# A nanobody against UPF0235 protein C4K48_09130

The surface covered here belongs to UPF0235 protein C4K48_09130, from a Thorarchaeota archaeon. It spans helices, strands and loops, mixing charged and polar side chains with hydrophobic ones. All structures and outcomes below are computed, so real binding may differ.

Target sequence: MEAVDILIDMSEKSIWENERGTFIKVIVRPNSRSKEFVSEMTPEAVHLNLTGPAREGKANTELVKRMAKTLGVTTGTITMVAGHRSREKTLLVTDITREVVIQKLSEAI

Starting nanobody: QVQLQESGGGLVQAGGSLRLSCAASGSISSNHRVGWYRQAPGKQREFVAISIGSFITYAGSVKGRFTISRDNAKNTVYLQMNSLEPEDTAVYYCNVRVSRQDYWGQGTQVTVSA

Computed backbone of the complex, before any changes:
């Protein structure tokens, strides 16, 4: 067998697509001193830094705004479908494919 | 500083296959983003395939036909291109991102005749 490794995409748990759009499972780190929004992409979740506190809708508003900017979409295309009060959240983004989401997030790391 | 050199391009008939190689002068780890992009005459450079960590993604137009792979021991990235179509005709560029700096090869021409 050749020593060349065929790469297998093991990330469908964190970013997946269906007829509604592309879903992104994220883990947020509130109160971060880091200016970098996307800190890591793993098979289980995309890790994000937020500057605001974990409480109130402010962290969720910051998340949606920065995700929209990163993906090049409007905030209206992003819906939080799970995890409103959790660090582990699921976002639905319409009008964007899984392939483009992965591309845009990888460019932000 | 990383230098990249693509090879493996050429002329092929539709339905055929080519394997592109990209040799890097420095070490490539699985954490580095590696990718292939292409530019057809008169068009913007477009993404073809990206690998970073455990993530792999393909442009929709090539998914199922193209496969990115790498041999980190040889510091080499590959693109296997199957079921080639005339619309795949372009200059193909290798890309590696190290320490937030993108490095690009000079490109290799792929021409697919009907």
């Amino acid at each position: 067998m050749e020593a060349v490794d065929i790469l297998i995409d093991m990330s469908e748990k964190s970013i997946w697509e269906n007829e509604r759009g592309t879903f992104i499972k994220v883990i947020v780190r509130p109160n971060s001193r880091s200016k970098e929004f996307v800190s890591e992409m793993t098979p289980e979740a995309v890790h994000l830094n937020l500057t605001g506190p974990a409480r109130e809708g402010k962290a969720n508003t910051e998340l949606v705004k920065r995700m929209a900017k990163t993906l090049g979409v409007t905030t209206g295309t992003i819906t939080m479908v799970a995890g409103h009060r959790s660090r582990e959240k699921t976002l639905l983004v319409t009008d964007i494919t899984r392939e483009v989401v992965i591309q845009k997030l990888s460019e932000a790391i | 500083q990383v230098q990249l050199q693509e090879s493996g391009g050429g002329l092929v008939q539709a339905g055929g296959s080519l394997r592109l190689s990209c040799a890097a002068s420095g070490s490539i780890s699985s954490n580095h983003r590696v990718g292939w992009y292409r530019q057809a005459p008169g068009k913007q450079r477009e993404f073809v395939a990206i690998s970073i960590g455990s993530f792999i993604t393909y442009a929709g137009s090539v998914k199922g036909r193209f496969t990115i792979s790498r041999d980190n021991a040889k510091n080499t990235v590959y693109l296997q291109m199957n079921s080639l179509e005339p619309e795949d005709t372009a200059v193909y560029y290798c890309n590696v991102r190290v320490s937030r700096q993108d490095y690009w090869g000079q490109g290799t021409q792929v021409t697919v005749s009907a």

Residues are numbered sequentially along each chain, not by an antibody scheme. Each mutant is built from and compared with the reference, the best design so far. The first reference is the starting nanobody, which has no reliably predicted binding position.

## R33V

Q: Is R33V, in CDR1, predicted to favour binding or disfavour it?

A: Disfavour it. A long, positive side chain becomes short and hydrophobic, but neither design docks convincingly, so the comparison is uncertain and contacts cannot explain it.

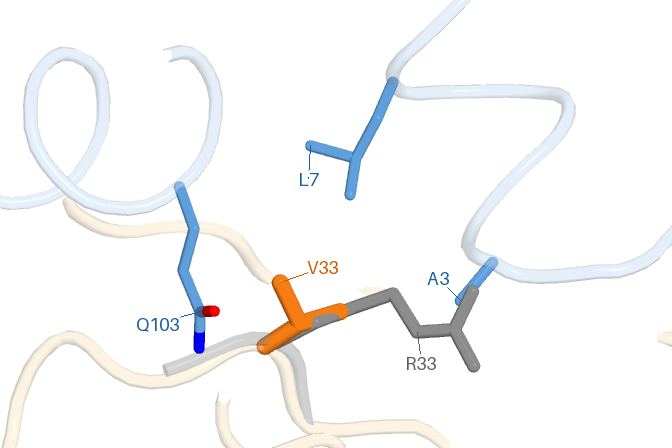
R33V with target Ala3, Leu7 and Gln103; in the close-ups, old side chains are gray, new ones orange and target residues blue. Only one of the repeated predictions is pictured each time, with dashes for its possible hydrogen bonds; a bond that most other predictions lack is treated as absent in the text.

## R97W

Q: Is predicted binding stronger or weaker with R97W, in CDR3?

A: Weaker. Tryptophan replaces a flexible, charged side chain with a bulky ring system. The placement stays unreliable, leaving the cause open.

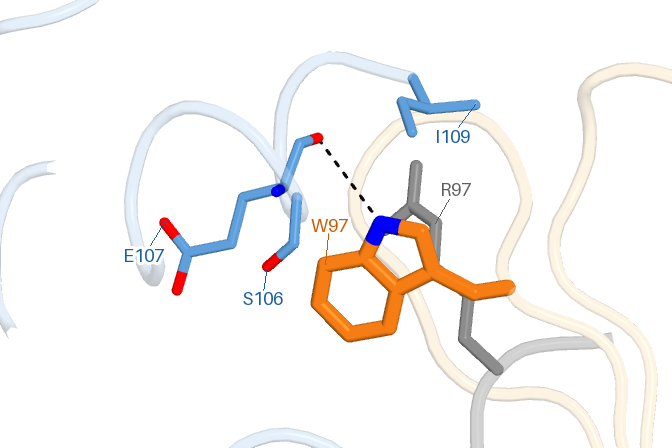
R97W with target Ser106, Glu107 and Ile109.

## R100F

Q: Could you check whether R100F, in CDR3, gives the target a stronger predicted partner?

A: No, a weaker one. Phenylalanine removes a positive charge, but with neither design clearly docked, no contact can be blamed.

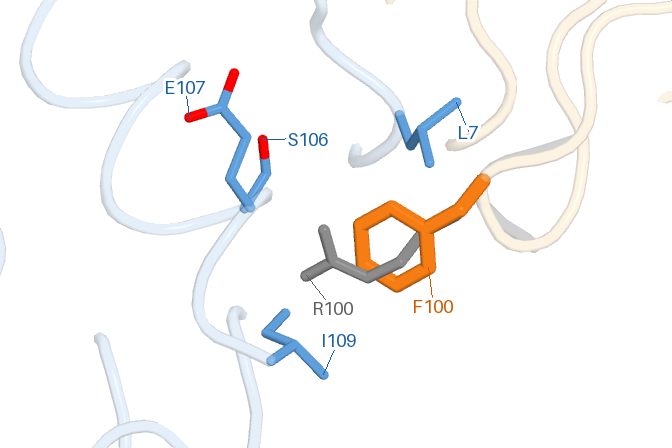
R100F with target Leu7, Ser106, Glu107 and Ile109.

## Y58H and R100K

Q: Would adopting Y58H in CDR2 and R100K in CDR3 improve predicted binding?

A: Yes, greatly, and a well-defined complex appears. The binder's His58 hydrogen-bonds to target Asp9, including through the backbone. Its Lys100 forms a salt bridge with target Glu36 and a hydrogen bond to the backbone of Ala108. Both suit acidic partners, though their contributions cannot be separated. This mutant becomes the reference.

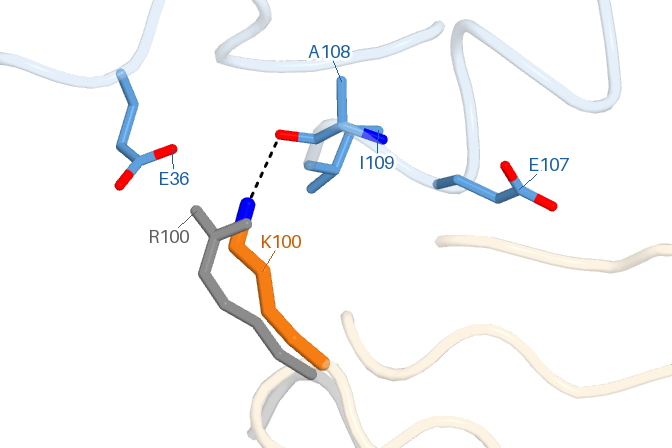
R100K with target Glu36, Glu107, Ala108 and Ile109.

## I50V

Q: True or false: the CDR2 mutant I50V and the reference are predicted to bind about equally?

A: False; the mutant binds worse in the prediction. The binder's Ile50 grazes Ile102, Gln103 and Ser106 on a target helix, whereas valine, one carbon shorter, reaches only Ile102. Even light contact here appears useful.

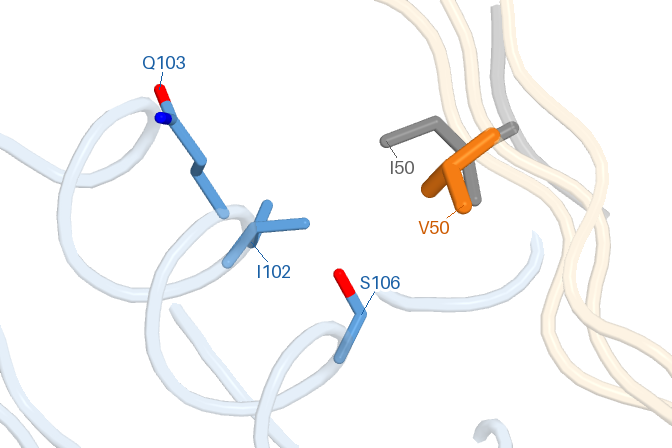
I50V with target Ile102, Gln103 and Ser106.

## R33Y

Q: Could R33Y, in CDR1, weaken the modelled interaction?

A: Yes, severely. The binder's Arg33 rests against target Ser106 and hydrogen-bonds to it; with tyrosine, the complex is no longer well defined. A rigid ring may be unable to reproduce arginine's flexible reach.

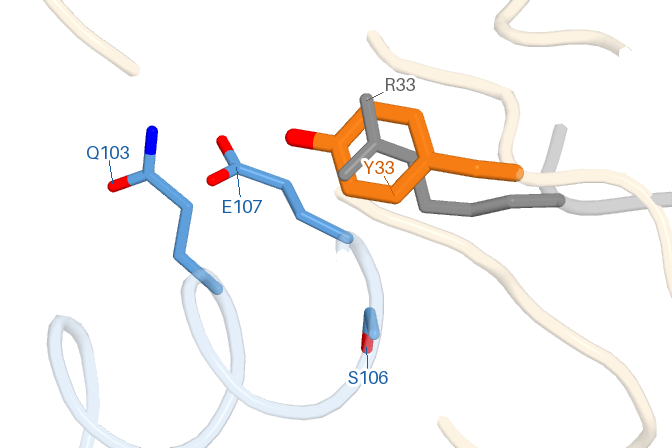
R33Y with target Gln103, Ser106 and Glu107.

## F55R

Q: Is F55R, in CDR2, expected to favour binding or disfavour it?

A: Disfavour it, strongly. The binder's Phe55 nestles among target Ser11, Ile15, Met41, Thr42 and Ile102, while the arginine mutant cannot be placed reliably. This largely hydrophobic patch probably suits a phenyl ring much better than a charge.

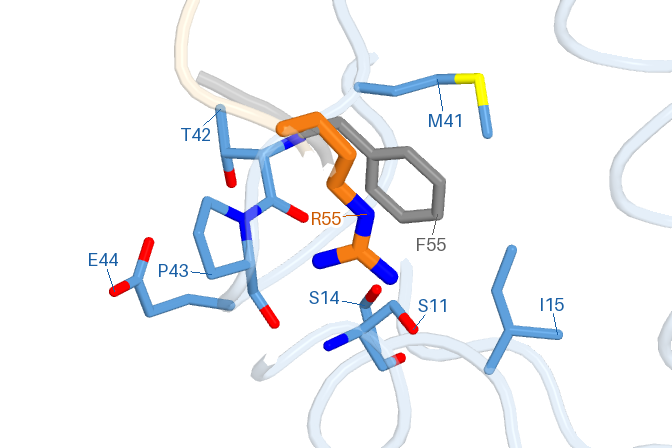
F55R with target Ser11, Ile15, Met41 and Thr42.

## S54R and F55H

Q: Is predicted binding stronger or weaker with S54R and F55H, both in CDR2?

A: Much weaker. The binder's Ser54 lightly brushes target Leu7, Met41, Thr42 and Pro43. With bulky arginine there and a smaller, more polar ring at 55, no dependable docking remains. Either change could be responsible.

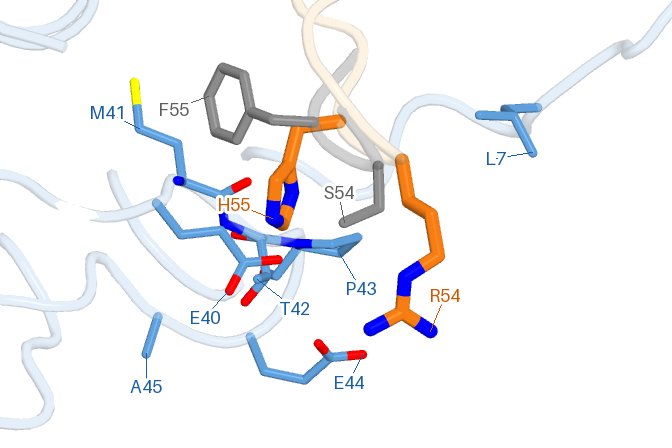
S54R and F55H with target Leu7, Met41, Thr42 and Pro43.

## S54A and F55Y

Q: Do S54A and F55Y together give the target a stronger predicted partner?

A: No, a far weaker one, whose position is uncertain. These CDR2 changes merely remove a hydroxyl at 54 and add one at 55. The local fit may be exacting, though the pair does not reveal which change matters.

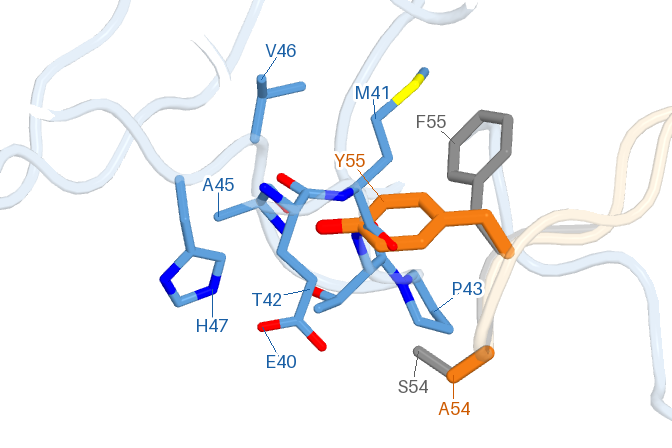
S54A and F55Y with target Met41, Thr42 and Pro43.

## I56P and R97L

Q: Would adopting I56P in CDR2 and R97L in CDR3 improve predicted binding?

A: No, it is a major setback. In the reference, Ile56 lies against target Leu7, and Arg97 leans on target Glu107 and hydrogen-bonds to its backbone. The mutant has no trustworthy placement. Proline restricts the backbone and leucine's side chain cannot hydrogen-bond, so either could be at fault.

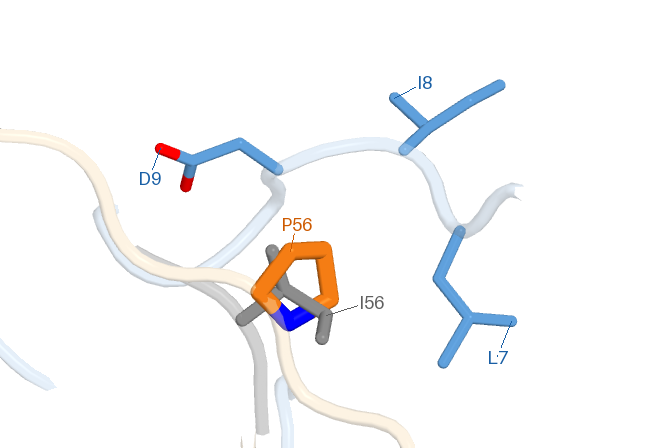
I56P with target Leu7, Ile8 and Asp9.

## S54L

Q: True or false: the CDR2 mutant S54L and the reference have about equal predicted affinity?

A: False; the mutant's is far lower. Leucine replaces serine's light touches with firmer contact on target Met10 and Pro43, but the binder's Gly60 loses its backbone hydrogen bond to target Glu99. A local gain seems to disturb the wider fit.

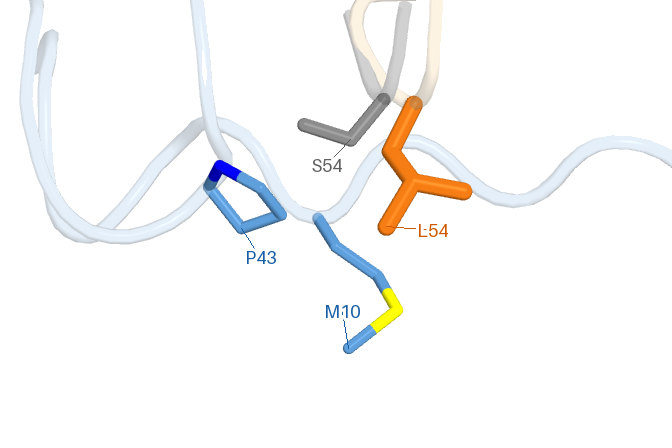
S54L with target Met10 and Pro43.

## I56V

Q: Could I56V, in CDR2, weaken the modelled interaction?

A: Unlikely; it should strengthen it greatly. Valine keeps isoleucine's contact with target Leu7 and adds contact with Asp9. The shorter branched side chain may sit more snugly against this target loop. This mutant becomes the reference.

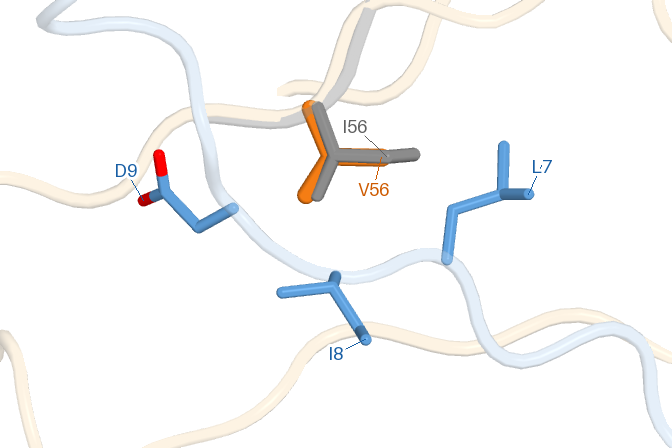
I56V with target Leu7, Ile8 and Asp9.

## F55I and R97S

Q: Are F55I in CDR2 and R97S in CDR3 predicted to favour binding or disfavour it?

A: Disfavour it, heavily. Ile55 keeps target Ser11 and Met41 but loses Ile15, Thr42 and Ile102, while Ser97 gives up target Glu107 and finds no lasting partner. The binder's Arg33 and Tyr37 pick up Glu107, but its Phe47 leaves target Glu99. Both shortened side chains plausibly contribute to the decline.

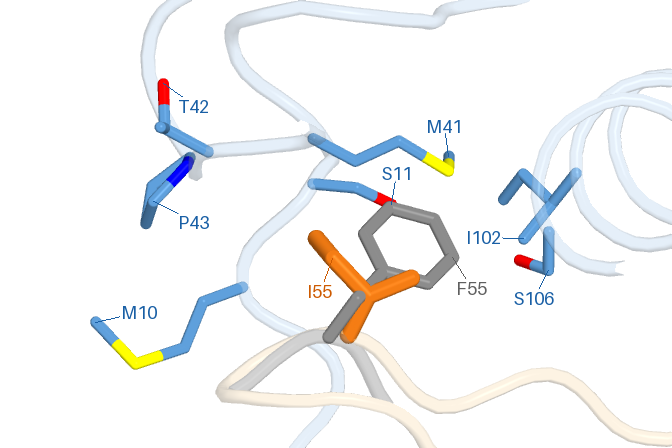
F55I with target Ser11, Met41, Thr42 and Ile102.

## S54G

Q: Is predicted binding stronger or weaker with S54G, in CDR2?

A: Much weaker. The binder shifts, with Gly54 skimming target Ile8 through Ser11 as well as Pro43. Despite new contacts elsewhere, its His58 loses hydrogen bonding to target Asp9, and its Thr57 to target Ser11. Since both leucine and glycine fare poorly, serine may help set the loop's position.

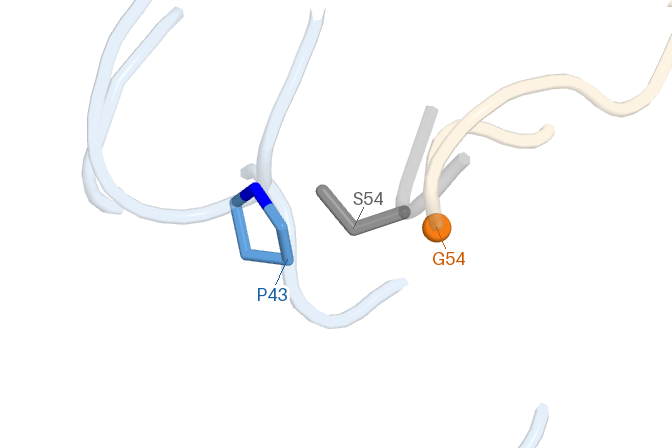
S54G with target Pro43.

## R33Y with Val56 in place

Q: With Val56 now in the reference, does R33Y give the target a stronger predicted partner?

A: No, a far weaker one. The binder's Arg33 hydrogen-bonds to target Ser106, and tyrosine again leaves the docking unresolved. The preference for arginine holds in both backgrounds.

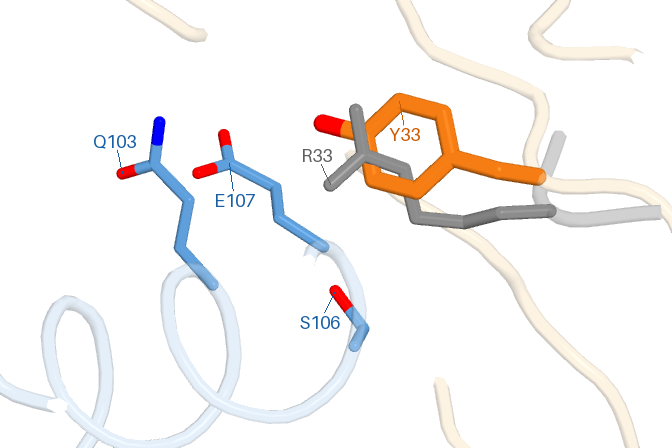
R33Y with target Gln103, Ser106 and Glu107.

## I52V and S54P

Q: Would adopting I52V and S54P, both in CDR2, improve predicted binding?

A: No, it is a large step back. Val52 keeps target Ile109 and adds Ser106, while Pro54 presses on target Thr42 and Pro43. However, the binder moves: its Arg33, Phe47 and Val56 lose their respective interactions with target Ser106, Glu99 and Asp9. The new contacts apparently cannot compensate, and neither change can be singled out.

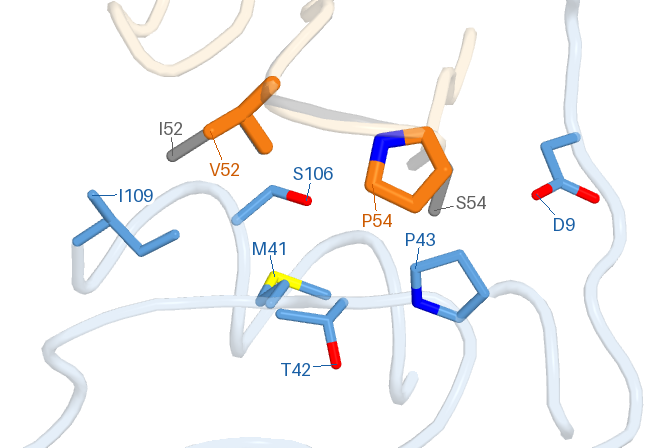
I52V and S54P with target Thr42, Pro43, Ser106 and Ile109.

## T57G

Q: True or false: the CDR2 mutant T57G and the reference are predicted to bind about equally?

A: False; the mutant is predicted to bind better. Threonine hydrogen-bonds to target Ser11 and Arg98 and touches Ile102, whereas glycine only grazes Asp9 and Ser11. Yet the binder's His58 gains a backbone hydrogen bond to target Arg98, and its Ile50 and Arg33 settle against target Ile102 and Ser106, respectively. Removing the side chain may let its neighbours fit more closely. This mutant becomes the reference.

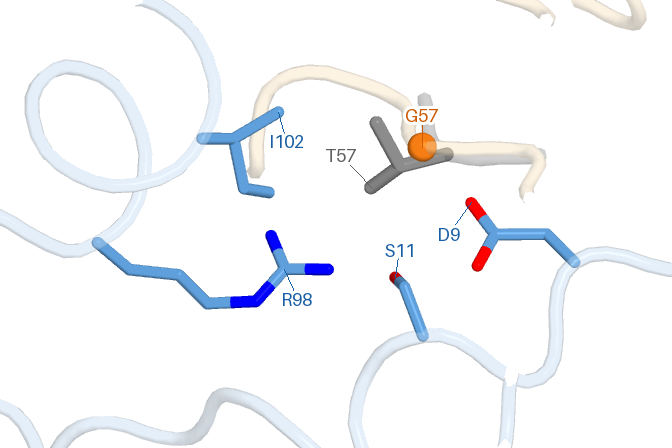
T57G with target Asp9, Ser11, Arg98 and Ile102.

## F55L

Q: Could F55L, in CDR2, weaken the modelled interaction?

A: Yes, drastically. The binder's Phe55 covers the target patch around Ile15, Met41 and Ile102, but with leucine no convincing complex emerges. Hydrophobicity alone seems insufficient; the ring's size and flat shape probably matter.

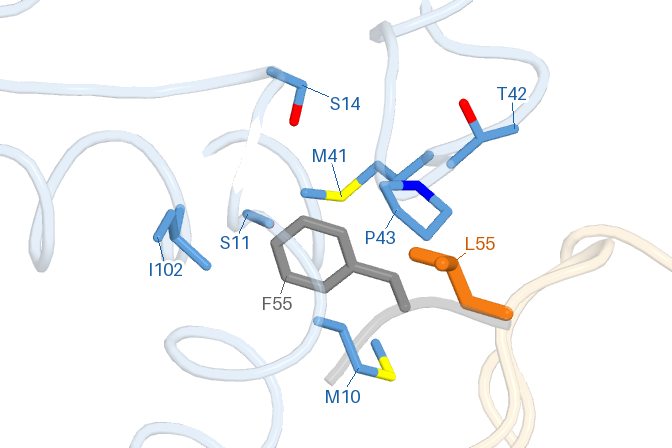
F55L with target Ser11, Met41, Thr42 and Ile102.

## The resulting design

The best design carries I56V, T57G, Y58H and R100K. It has a confidently modelled interface and is predicted to bind far better than the start.

Final nanobody: QVQLQESGGGLVQAGGSLRLSCAASGSISSNHRVGWYRQAPGKQREFVAISIGSFVGHAGSVKGRFTISRDNAKNTVYLQMNSLEPEDTAVYYCNVRVSKQDYWGQGTQVTVSA

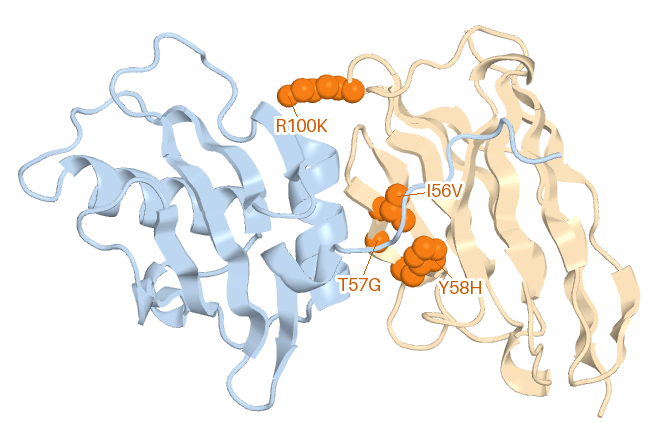
The final complex, with the target pale blue, the binder pale orange and side chains that differ from the start as orange spheres.

## What this target wants from a binder

The predictions favour an interface centred on CDR2, with phenylalanine at 55 against target Ser11, Ile15, Met41, Thr42 and Ile102. Around it, they favour serine at 54, a compact valine at 56 and glycine at 57. The binder's Ile50 and Ile52 provide hydrophobic contact with target Ile102 and Ile109.

Polar interactions complete the modelled fit: binder His58 with target Asp9 and Arg98, Arg33 with Ser106, Arg97 with Glu107, and Lys100 with Glu36. Of these, His58 and Lys100 are supported only as a pair. The framework also contributes, though untested by changes: its Phe47 and Gly60 meet target Glu99, its Lys63 forms a salt bridge with target Glu12, and its Asp71 touches target Val4.

The predictions argue against replacing the binder's Phe55 or Ser54, shortening Ile50, or putting tyrosine at 33. Every replacement of Arg97 also fares worse, though the evidence there is less clean. Extra contact at one position is best avoided when it displaces the rest of the interface.